Client: The target is a host attachment protein from Lysobacter: MKTWILVADEAHARLFESERLDGELSEVADFVHPEAHHADRGHRDRLPRAHQSVGSARHGIEPRTSTEEKVTREFAAELSEFLNEARVAHRYDHLVLMAAPAFLGSVRSELDPQVARMVTHALDKQITDASVDRIRDELRHLH

The starting minibinder is: SLEEKEDEFAKKALEELKKKGASPELREEAEEHFQLLRERVEQLGGETFTEELIKFTIENKVRYLLRKYR

Backbone model:
């Protein structure tokens, strides 16, 4: 029996494999999603402040709050596609999901029904940057 | 170094995208993905990443982008 463990947020996902939930974890995939950290409007607010800039971009277009939702949904769809391909290839028998609640919902809504049936646990934990030992500790609490 | 291997795999992946006719916009998107991966490799190091995981991550992203934008 192989269990896959997805640990994810809107920007990054880590996928682990284990034969037993209380056993060794092997990292089998890593996913990055740069659009969640796209800096074309947000991270420039410290340098091009209004009192410093020449005001050439007084009013750019900022209609894309729904763009962040689309980008998040696209990442969830990417992960779902990978999980379904791996299911078809018989790479796992059970799936554990760990993600922040909003992203966990997005992933679950994008899952193929056959993948969704393989989910044994879904936890609202945002620990994508955690050590393997921390992730293993969280899995042990599921017993 | 793992950073040097990531650079090598990313460069080869971008050239593969160009040979397959990927648009400049898709190649730029791929480059953004690889740069974020580079930053994570630098932050998390060998506890998280191996050369094989990095290669797989990049190759998997290329396959996804080519399917998405066909």
């Amino acid at each position: 029996m192989k269990t896959w463990i997805l640990v994810a947020d809107e920007a990054h996902a880590r996928l682990f494999e284990s034969e037993r939930l209380d056993g060794e974890l092997s990292e089998v995939a890593d996913f990055v999603h740069p659009e969640a950290h796209h800096a074309d409007r947000g991270h420039r607010d410290r340098l091009p402040r209004a009192h410093q800039s020449v005001g050439s971009a007084r009013h750019g277009i900022e209609p894309r709050t729904s763009t962040e939702e689309k980008v998040t949904r696209e990442f969830a769809a990417e992960l779902s596609e990978f999980l379904n391909e791996a299911r078809v290839a018989h790479r796992y028998d059970h799936l554990v999901l760990m993600a922040a609640p909003a992203f966990l919902g997005s992933v679950r809504s994008e899952l193929d029904p056959q993948v969704a049936r393989m989910v044994t646990h879904a936890l609202d934990k945002q620990i994508t940057d955690a050590s393997v030992d921390r992730i293993r500790d969280e899995l042990r609490h599921l017993h | 170094s793992l950073e040097e291997k990531e650079d090598e795999f990313a460069k080869k992946a971008l050239e593969e995208l160009k040979k397959k006719g990927a648009s400049p916009e898709l190649r730029e998107e791929a480059e953004e993905h690889f740069q974020l991966l580079r930053e994570r490799v630098e932050q998390l190091g060998g506890e998280t990443f191996t050369e094989e995981l990095i290669k797989f991550t990049i190759e998997n992203k290329v396959r996804y982008l080519l399917r998405k934008y066909r």

Consultant: Every structure and outcome here is predicted, and none comes from measurement.

Client: Round 1 makes His33Ser and Tyr64His. Binder His33 rests on target Pro34, and Tyr64 on target Glu78 and Glu81. Is this predicted to improve on the start?

Consultant: Yes, greatly, and it becomes the reference. Ser33 keeps target Pro34, and His64 keeps only Glu78. Smaller side chains may fit better, though neither mutation is tested alone.

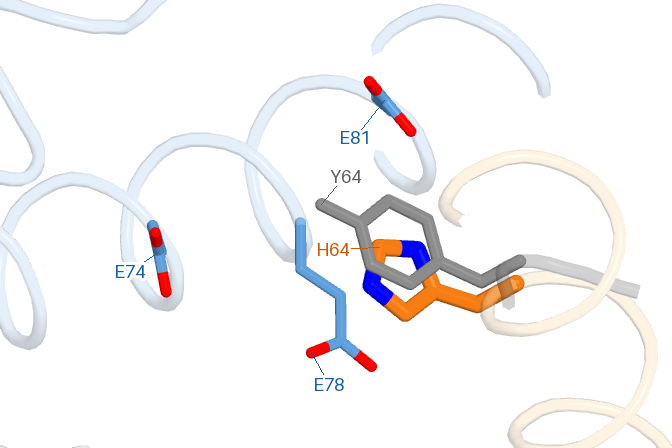
Tyr64His, with the old side chain gray, the new one orange, and target Glu74, Glu78 and Glu81 blue. Dashes in these pictures mark polar contacts in a single prediction; the description keeps to bonds found in a majority of the models.

Client: Round 2 makes Glu32Leu, Gln35Ile and Lys55Glu. Only Glu32 steadily touches the target, at Pro34. Good or bad for predicted binding?

Consultant: Good, and all three stay. Leu32 still meets target Pro34, whose nonpolar ring plausibly prefers leucine. Binder Arg40 moves its hydrogen bond from target His12 to the Thr128 backbone.

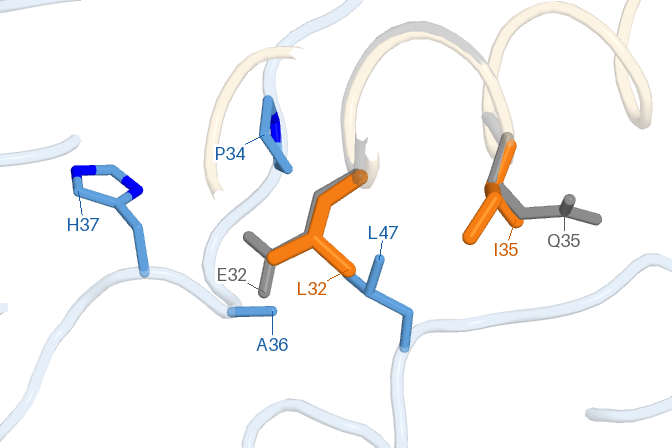
Glu32Leu and Gln35Ile near target Pro34 and His37, with the old binder laid onto the new pose.

Client: Round 3 makes Glu29Pro, Leu32Phe and Lys68Ile. Glu29 grazes target Pro34, Leu32 lies against it, and Lys68 pairs with target Glu74. Is looser binding expected?

Consultant: Yes, much looser, with no reliable placement of the binder. Proline may disrupt helix 2, and isoleucine cannot form a salt bridge.

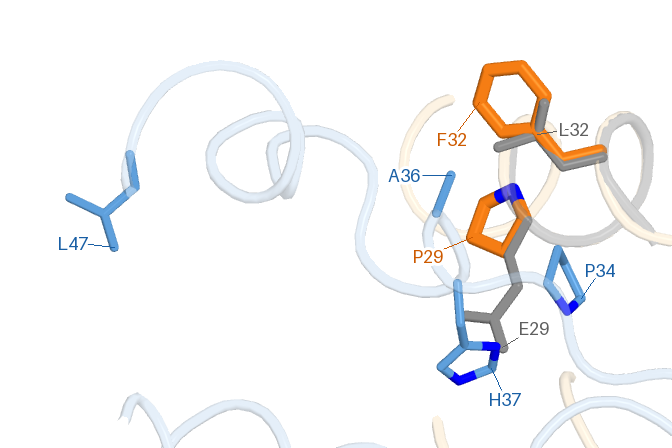
Leu32Phe and Glu29Pro with target Pro34, Ala36 and His37.

Client: Round 4 makes Pro24Glu, Glu31Gln and Ser33Phe. Only Ser33 has a steady partner, target Pro34. Is this a predicted improvement on the reference?

Consultant: No, a step backward. Phe33 adds target Val32, but binder Arg40 trades target Thr128 for Asp30, and binder Thr48 and Arg63 lose their links to target Arg14 and Glu85. Those losses may outweigh the added packing.

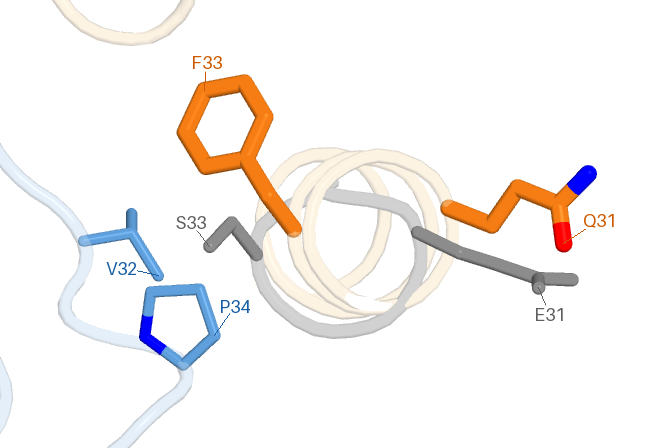
Ser33Phe and Glu31Gln with target Val32 and Pro34.

Client: Round 5 makes Glu6His, off the interface in helix 1, and Thr57Ala, where threonine leans on target Asp30. Good or bad for modelled binding?

Consultant: Very bad. Ala57 still meets Asp30 and binder Leu53 gains target Val28, so the contacts don't explain the drop.

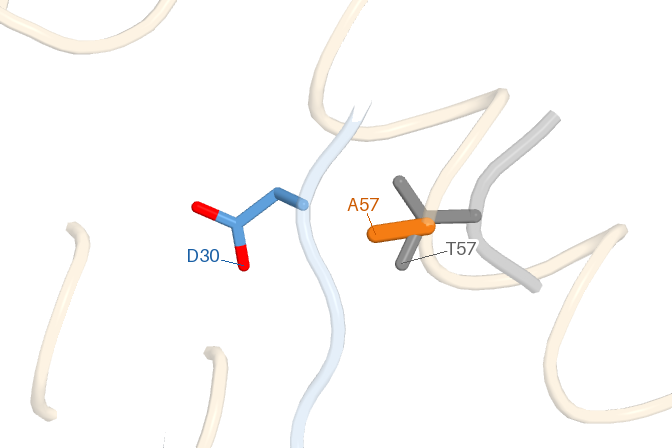
Thr57Ala with target Asp30.

Client: Round 6 combines Ser33Phe, Leu36Ala and Thr57Ala. The old residues touch target Pro34, Val32 and Asp30, respectively. Is the predicted hold weaker?

Consultant: No, tighter, and this becomes the reference. The binder shifts: Phe33 covers target Val32 and Pro34, Ala36 meets target Pro34 and His38, and Ala57 only skims Asp30. Binder Arg40 and Phe49 also reach Val32. Since Phe33 and Ala57 each appear in an earlier loser, shrinking residue 36 may allow a pose that suits them.

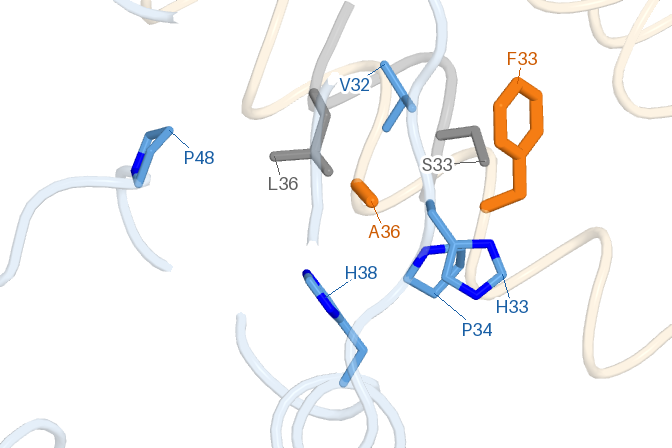
Leu36Ala and Ser33Phe with target Val32, Pro34 and His38.

Client: Round 7 makes Leu32Tyr, Leu44Met and Lys68Arg. Leu32 sits on target Pro34 and Ala39, Leu44 brushes target Thr128 and Asp129, and Lys68 pairs with target Glu74. Is an improvement predicted?

Consultant: No, a step backward. Arg68 keeps the salt bridge and Met44 meets Asp129, while Tyr32 swaps Ala39 for target His38. Binder Ala36 loses His38, suggesting that tyrosine crowds it out.

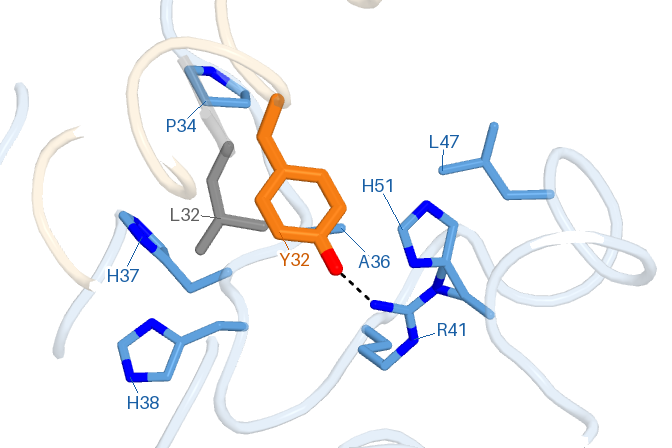
Leu32Tyr with target Pro34 and His38.

Client: Round 8 makes Ile35Gln, Arg40Leu and Arg63Lys. Ile35 and Arg63 make only glancing contacts. Arg40 lies on target His12 and Val32, hydrogen-bonds to the Thr128 backbone and pairs with Asp129. Good or bad for computed binding?

Consultant: Very bad, and no dependable pose emerges. Leucine cannot supply arginine's charge or hydrogen bonds, which is the likeliest cause.

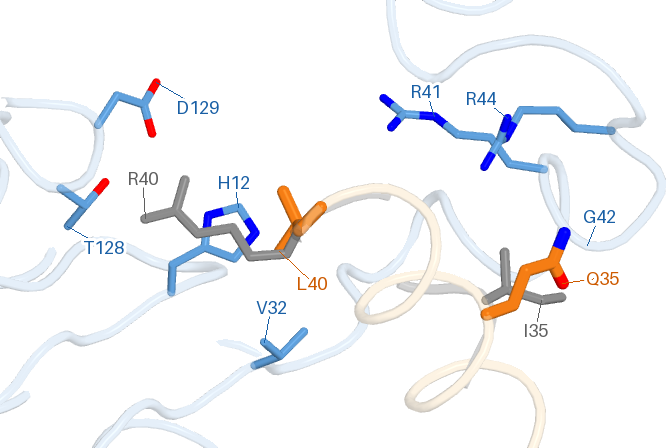
Arg40Leu and Ile35Gln laid onto the earlier pose, with target His12, Val32, Thr128 and Asp129.

Client: Round 9 makes Glu42Leu, Leu44Met and His64Gln. Glu42 has no steady partner, Leu44 grazes target Thr128 and Asp129, and His64 rests on target Glu78. Is binding expected to loosen?

Consultant: Yes, greatly. Met44 meets Asp129 and Gln64 keeps Glu78, but binder Phe49 and Lys61 lose target Val32, and Ala36 loses target His38. Histidine's ring may help seat the binder.

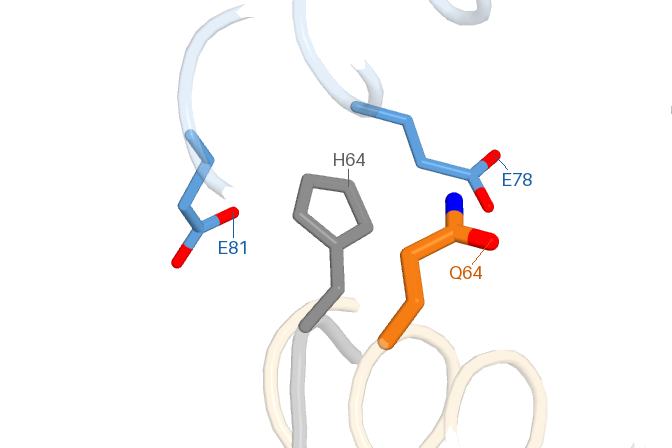
His64Gln with target Glu78 and Glu81.

Client: Round 10 makes Leu44Lys, Thr48Val and Leu53Lys. Leu44 and loop residue Thr48 touch lightly, while Leu53 covers target strand residues Glu27, Val28 and Ala29. Does the prediction improve?

Consultant: No, it takes a large step backward. Lys44 and Lys53 form salt bridges with target Asp129 and Glu27, and Val48 skims Asp30. However, residue 53 leaves Val28 and Ala29, and binder Arg40 and Gln43 lose hydrogen bonds. The new charge pairs apparently cannot compensate.

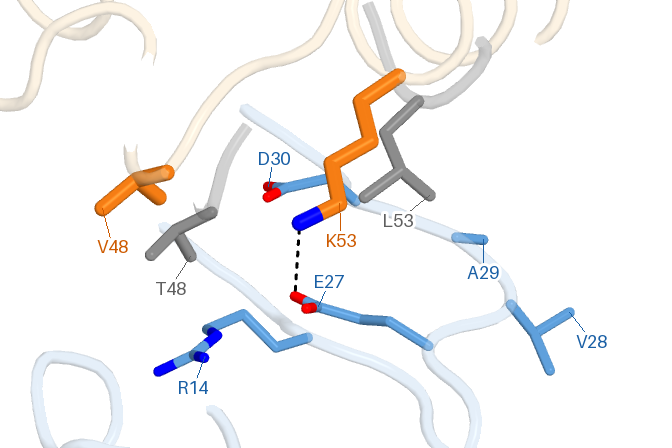
Leu53Lys and Thr48Val with target Glu27, Val28, Ala29 and Asp30.

Client: Round 11 makes Glu42Lys, Phe56Pro and His64Tyr. Glu42 is off the interface, Phe56 spans target Ala29, Asp30, Phe31 and Phe82, and His64 meets target Glu78. Good or bad for predicted affinity?

Consultant: Very bad. Tyr64 adds target Glu81, but Pro56 holds nothing steadily. Proline removes a broad aromatic contact and probably distorts helix 3.

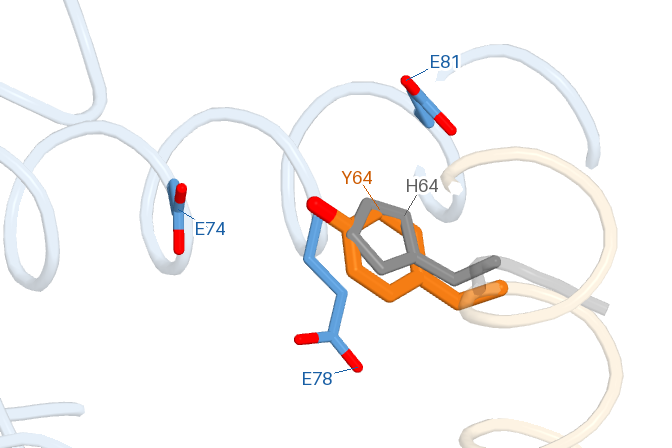
His64Tyr with target Glu74, Glu78 and Glu81.

Client: Round 12 makes Glu25Ala and Glu29Ser. Glu25 lacks a steady contact, and Glu29 sits near the like-charged target Glu74. Is the modelled grip weaker?

Consultant: Yes, far weaker, despite removing that repulsion. Ser29 grazes target Glu35, and binder Leu32, Ala36 and Phe49 lose target Pro34, His38 and Val32, respectively. Helix 2 may sit less well.

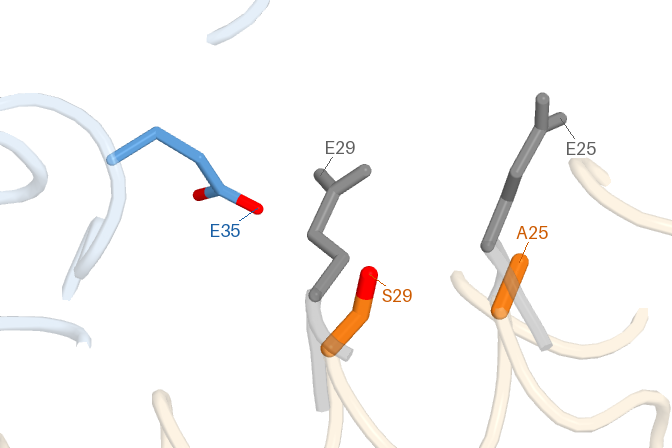
Glu29Ser and Glu25Ala with target Glu35.

Client: Round 13 makes Leu32Tyr, Arg63Tyr and His64Arg. Leu32 contacts target Pro34 and Ala39, Arg63 skims target Phe82 and Glu85, and His64 meets target Glu78. Is this predicted to beat the reference?

Consultant: No, it falls far behind, and its placement is uncertain. Extra bulk at 32 and 64 may be responsible, but the effects cannot be separated.

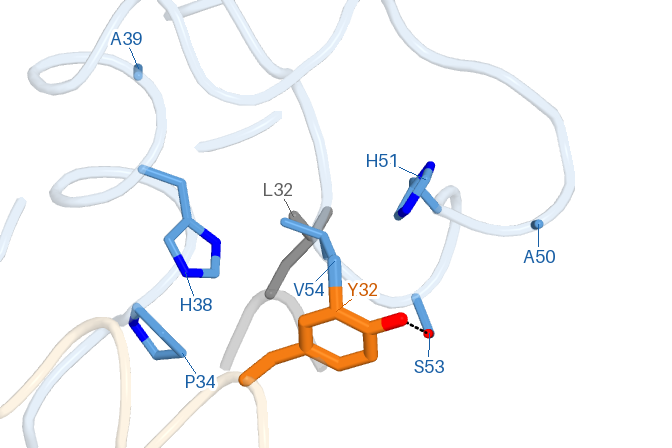
Leu32Tyr with target Pro34, His38 and Ala39.

Client: Round 14 makes Arg40Lys, Arg67Leu and Lys68Ile. Arg40 pairs with target Asp129, Arg67 with target Glu81 and Glu85, and Lys68 with target Glu74. Good or bad for expected binding?

Consultant: Very bad, with no trustworthy pose. Removing positive charges opposite the target's acidic helix probably hurts, and lysine may not reproduce Arg40's hydrogen bonding.

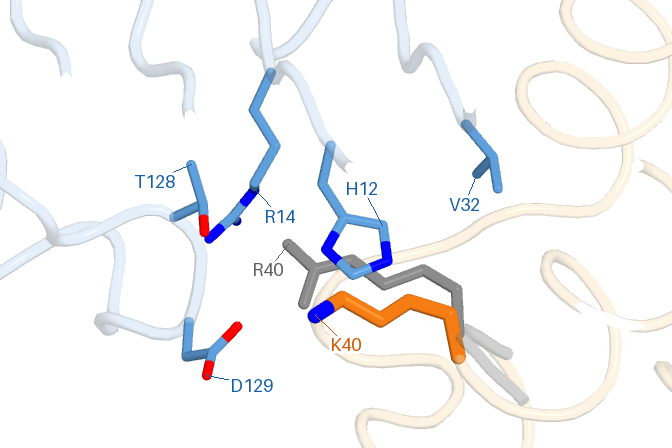
Arg40Lys laid onto the earlier pose, with target His12, Thr128 and Asp129.

Client: Round 15 makes Pro24Glu and Arg27Leu in helix 2, where neither old residue steadily touches the target. Is binding predicted to be less tight?

Consultant: No, tighter, and both carry forward. Neither new residue gains a target partner, so contacts don't explain it. An effect on the binder's own fold is possible.

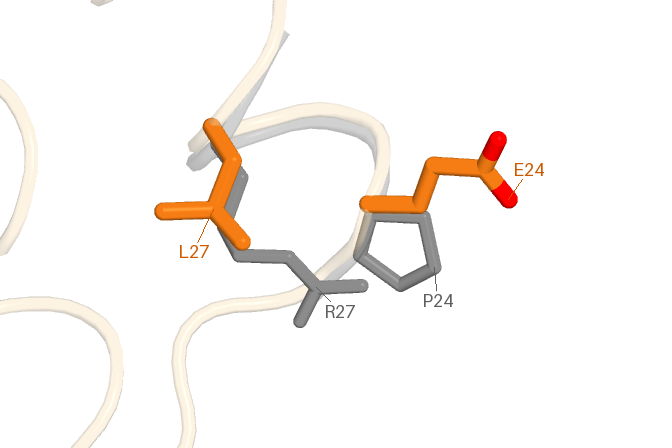
Pro24Glu and Arg27Leu, with no target residue close enough to draw.

Client: Round 16 makes Leu32Ala and His64Lys. Leu32 covers target Pro34 and Ala39, while His64 rests on target Glu78 and now hydrogen-bonds to Glu81. Is this a computed improvement?

Consultant: No, a large step backward, without a reliable pose. Alanine may be too short, and lysine's charge may be no substitute for histidine's shape.

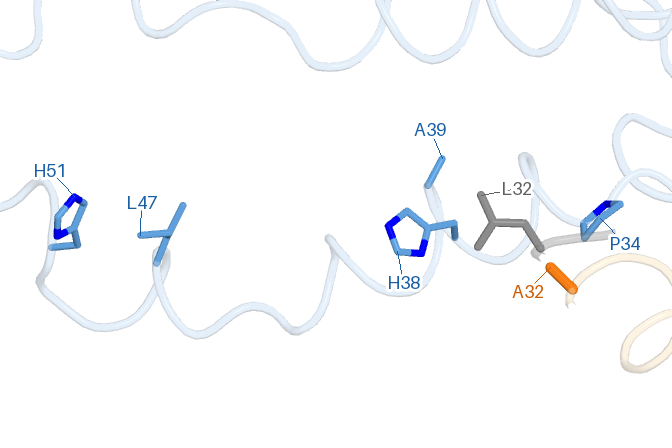
Leu32Ala with target Pro34, His38 and Ala39.

Client: Round 17 makes Asn60Glu and His64Tyr. Asn60 lies on target Phe31 and hydrogen-bonds to Glu78, and His64 engages target Glu78 and Glu81. Good or bad for predicted binding?

Consultant: Very bad. Glu60 meets target Phe82 and approaches Glu85, which probably repels it. Tyr64 keeps Glu78 but lacks the hydrogen bond to Glu81.

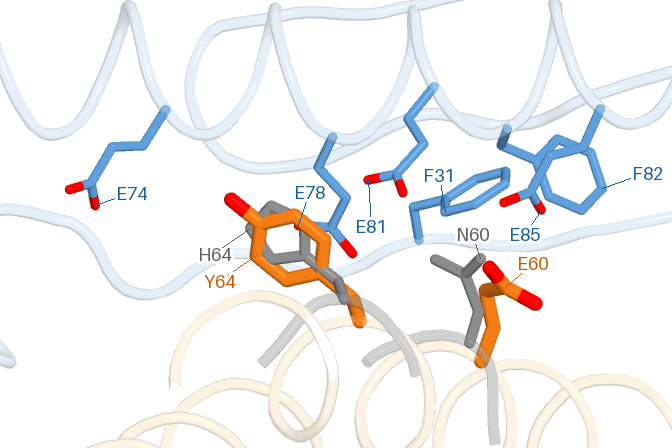
Asn60Glu and His64Tyr with target Phe31, Glu78, Glu81, Phe82 and Glu85.

Client: Round 18 makes Glu28Met and Lys68Asn. Glu28 brushes target Arg46, and Lys68 pairs with target Glu74. Is a looser hold expected?

Consultant: Yes, much looser. Met28 has no steady contact, and Asn68 merely grazes target Glu81. The lost salt bridge is the likely cause.

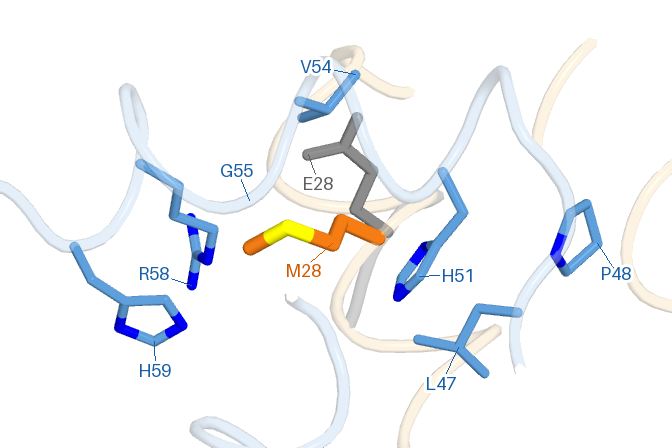
Glu28Met with target Leu47, Pro48 and His51.

Client: Which design comes out best overall?

Consultant: The round 15 design, predicted to bind far better than the start, with a confidently modelled interface. It carries Pro24Glu, Arg27Leu, Glu32Leu, His33Phe, Gln35Ile, Leu36Ala, Lys55Glu, Thr57Ala and Tyr64His.

Its sequence is: SLEEKEDEFAKKALEELKKKGASEELLEEAELFFIALRERVEQLGGETFTEELIEFAIENKVRHLLRKYR

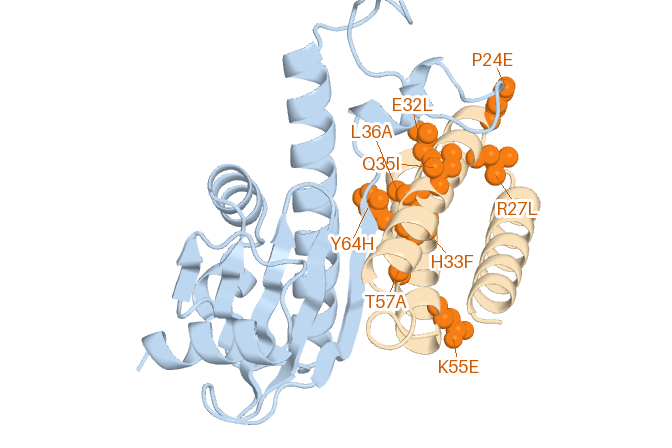
The final complex, with the target pale blue, the binder pale orange, and side chains that differ from the start as orange spheres.

Client: What does this target want from a binder?

Consultant: The predictions favor nonpolar packing bordered by polar and positive side chains, though grouped mutations make each position's role an inference. In helix 2, they favor Leu32, Phe33 and a small Ala36 together around target Pro34, plus Arg40 reaching target Thr128 and Asp129. Hydrophobic Phe49, Leu53 and Phe56 cover the target strand from Glu27 to Val32.

Opposite the target's acidic helix, they favor Asn60 and His64 for hydrogen bonds, and Lys61, Arg63, Arg67 and Lys68 for salt bridges with target Glu74, Glu78, Glu81 and Glu85.

They disfavor binders with proline at 29 or 56, aromatics or alanine at 32, lysine at 53, glutamate at 60, replacements for Arg40 or His64, or neutral residues at 67 and 68.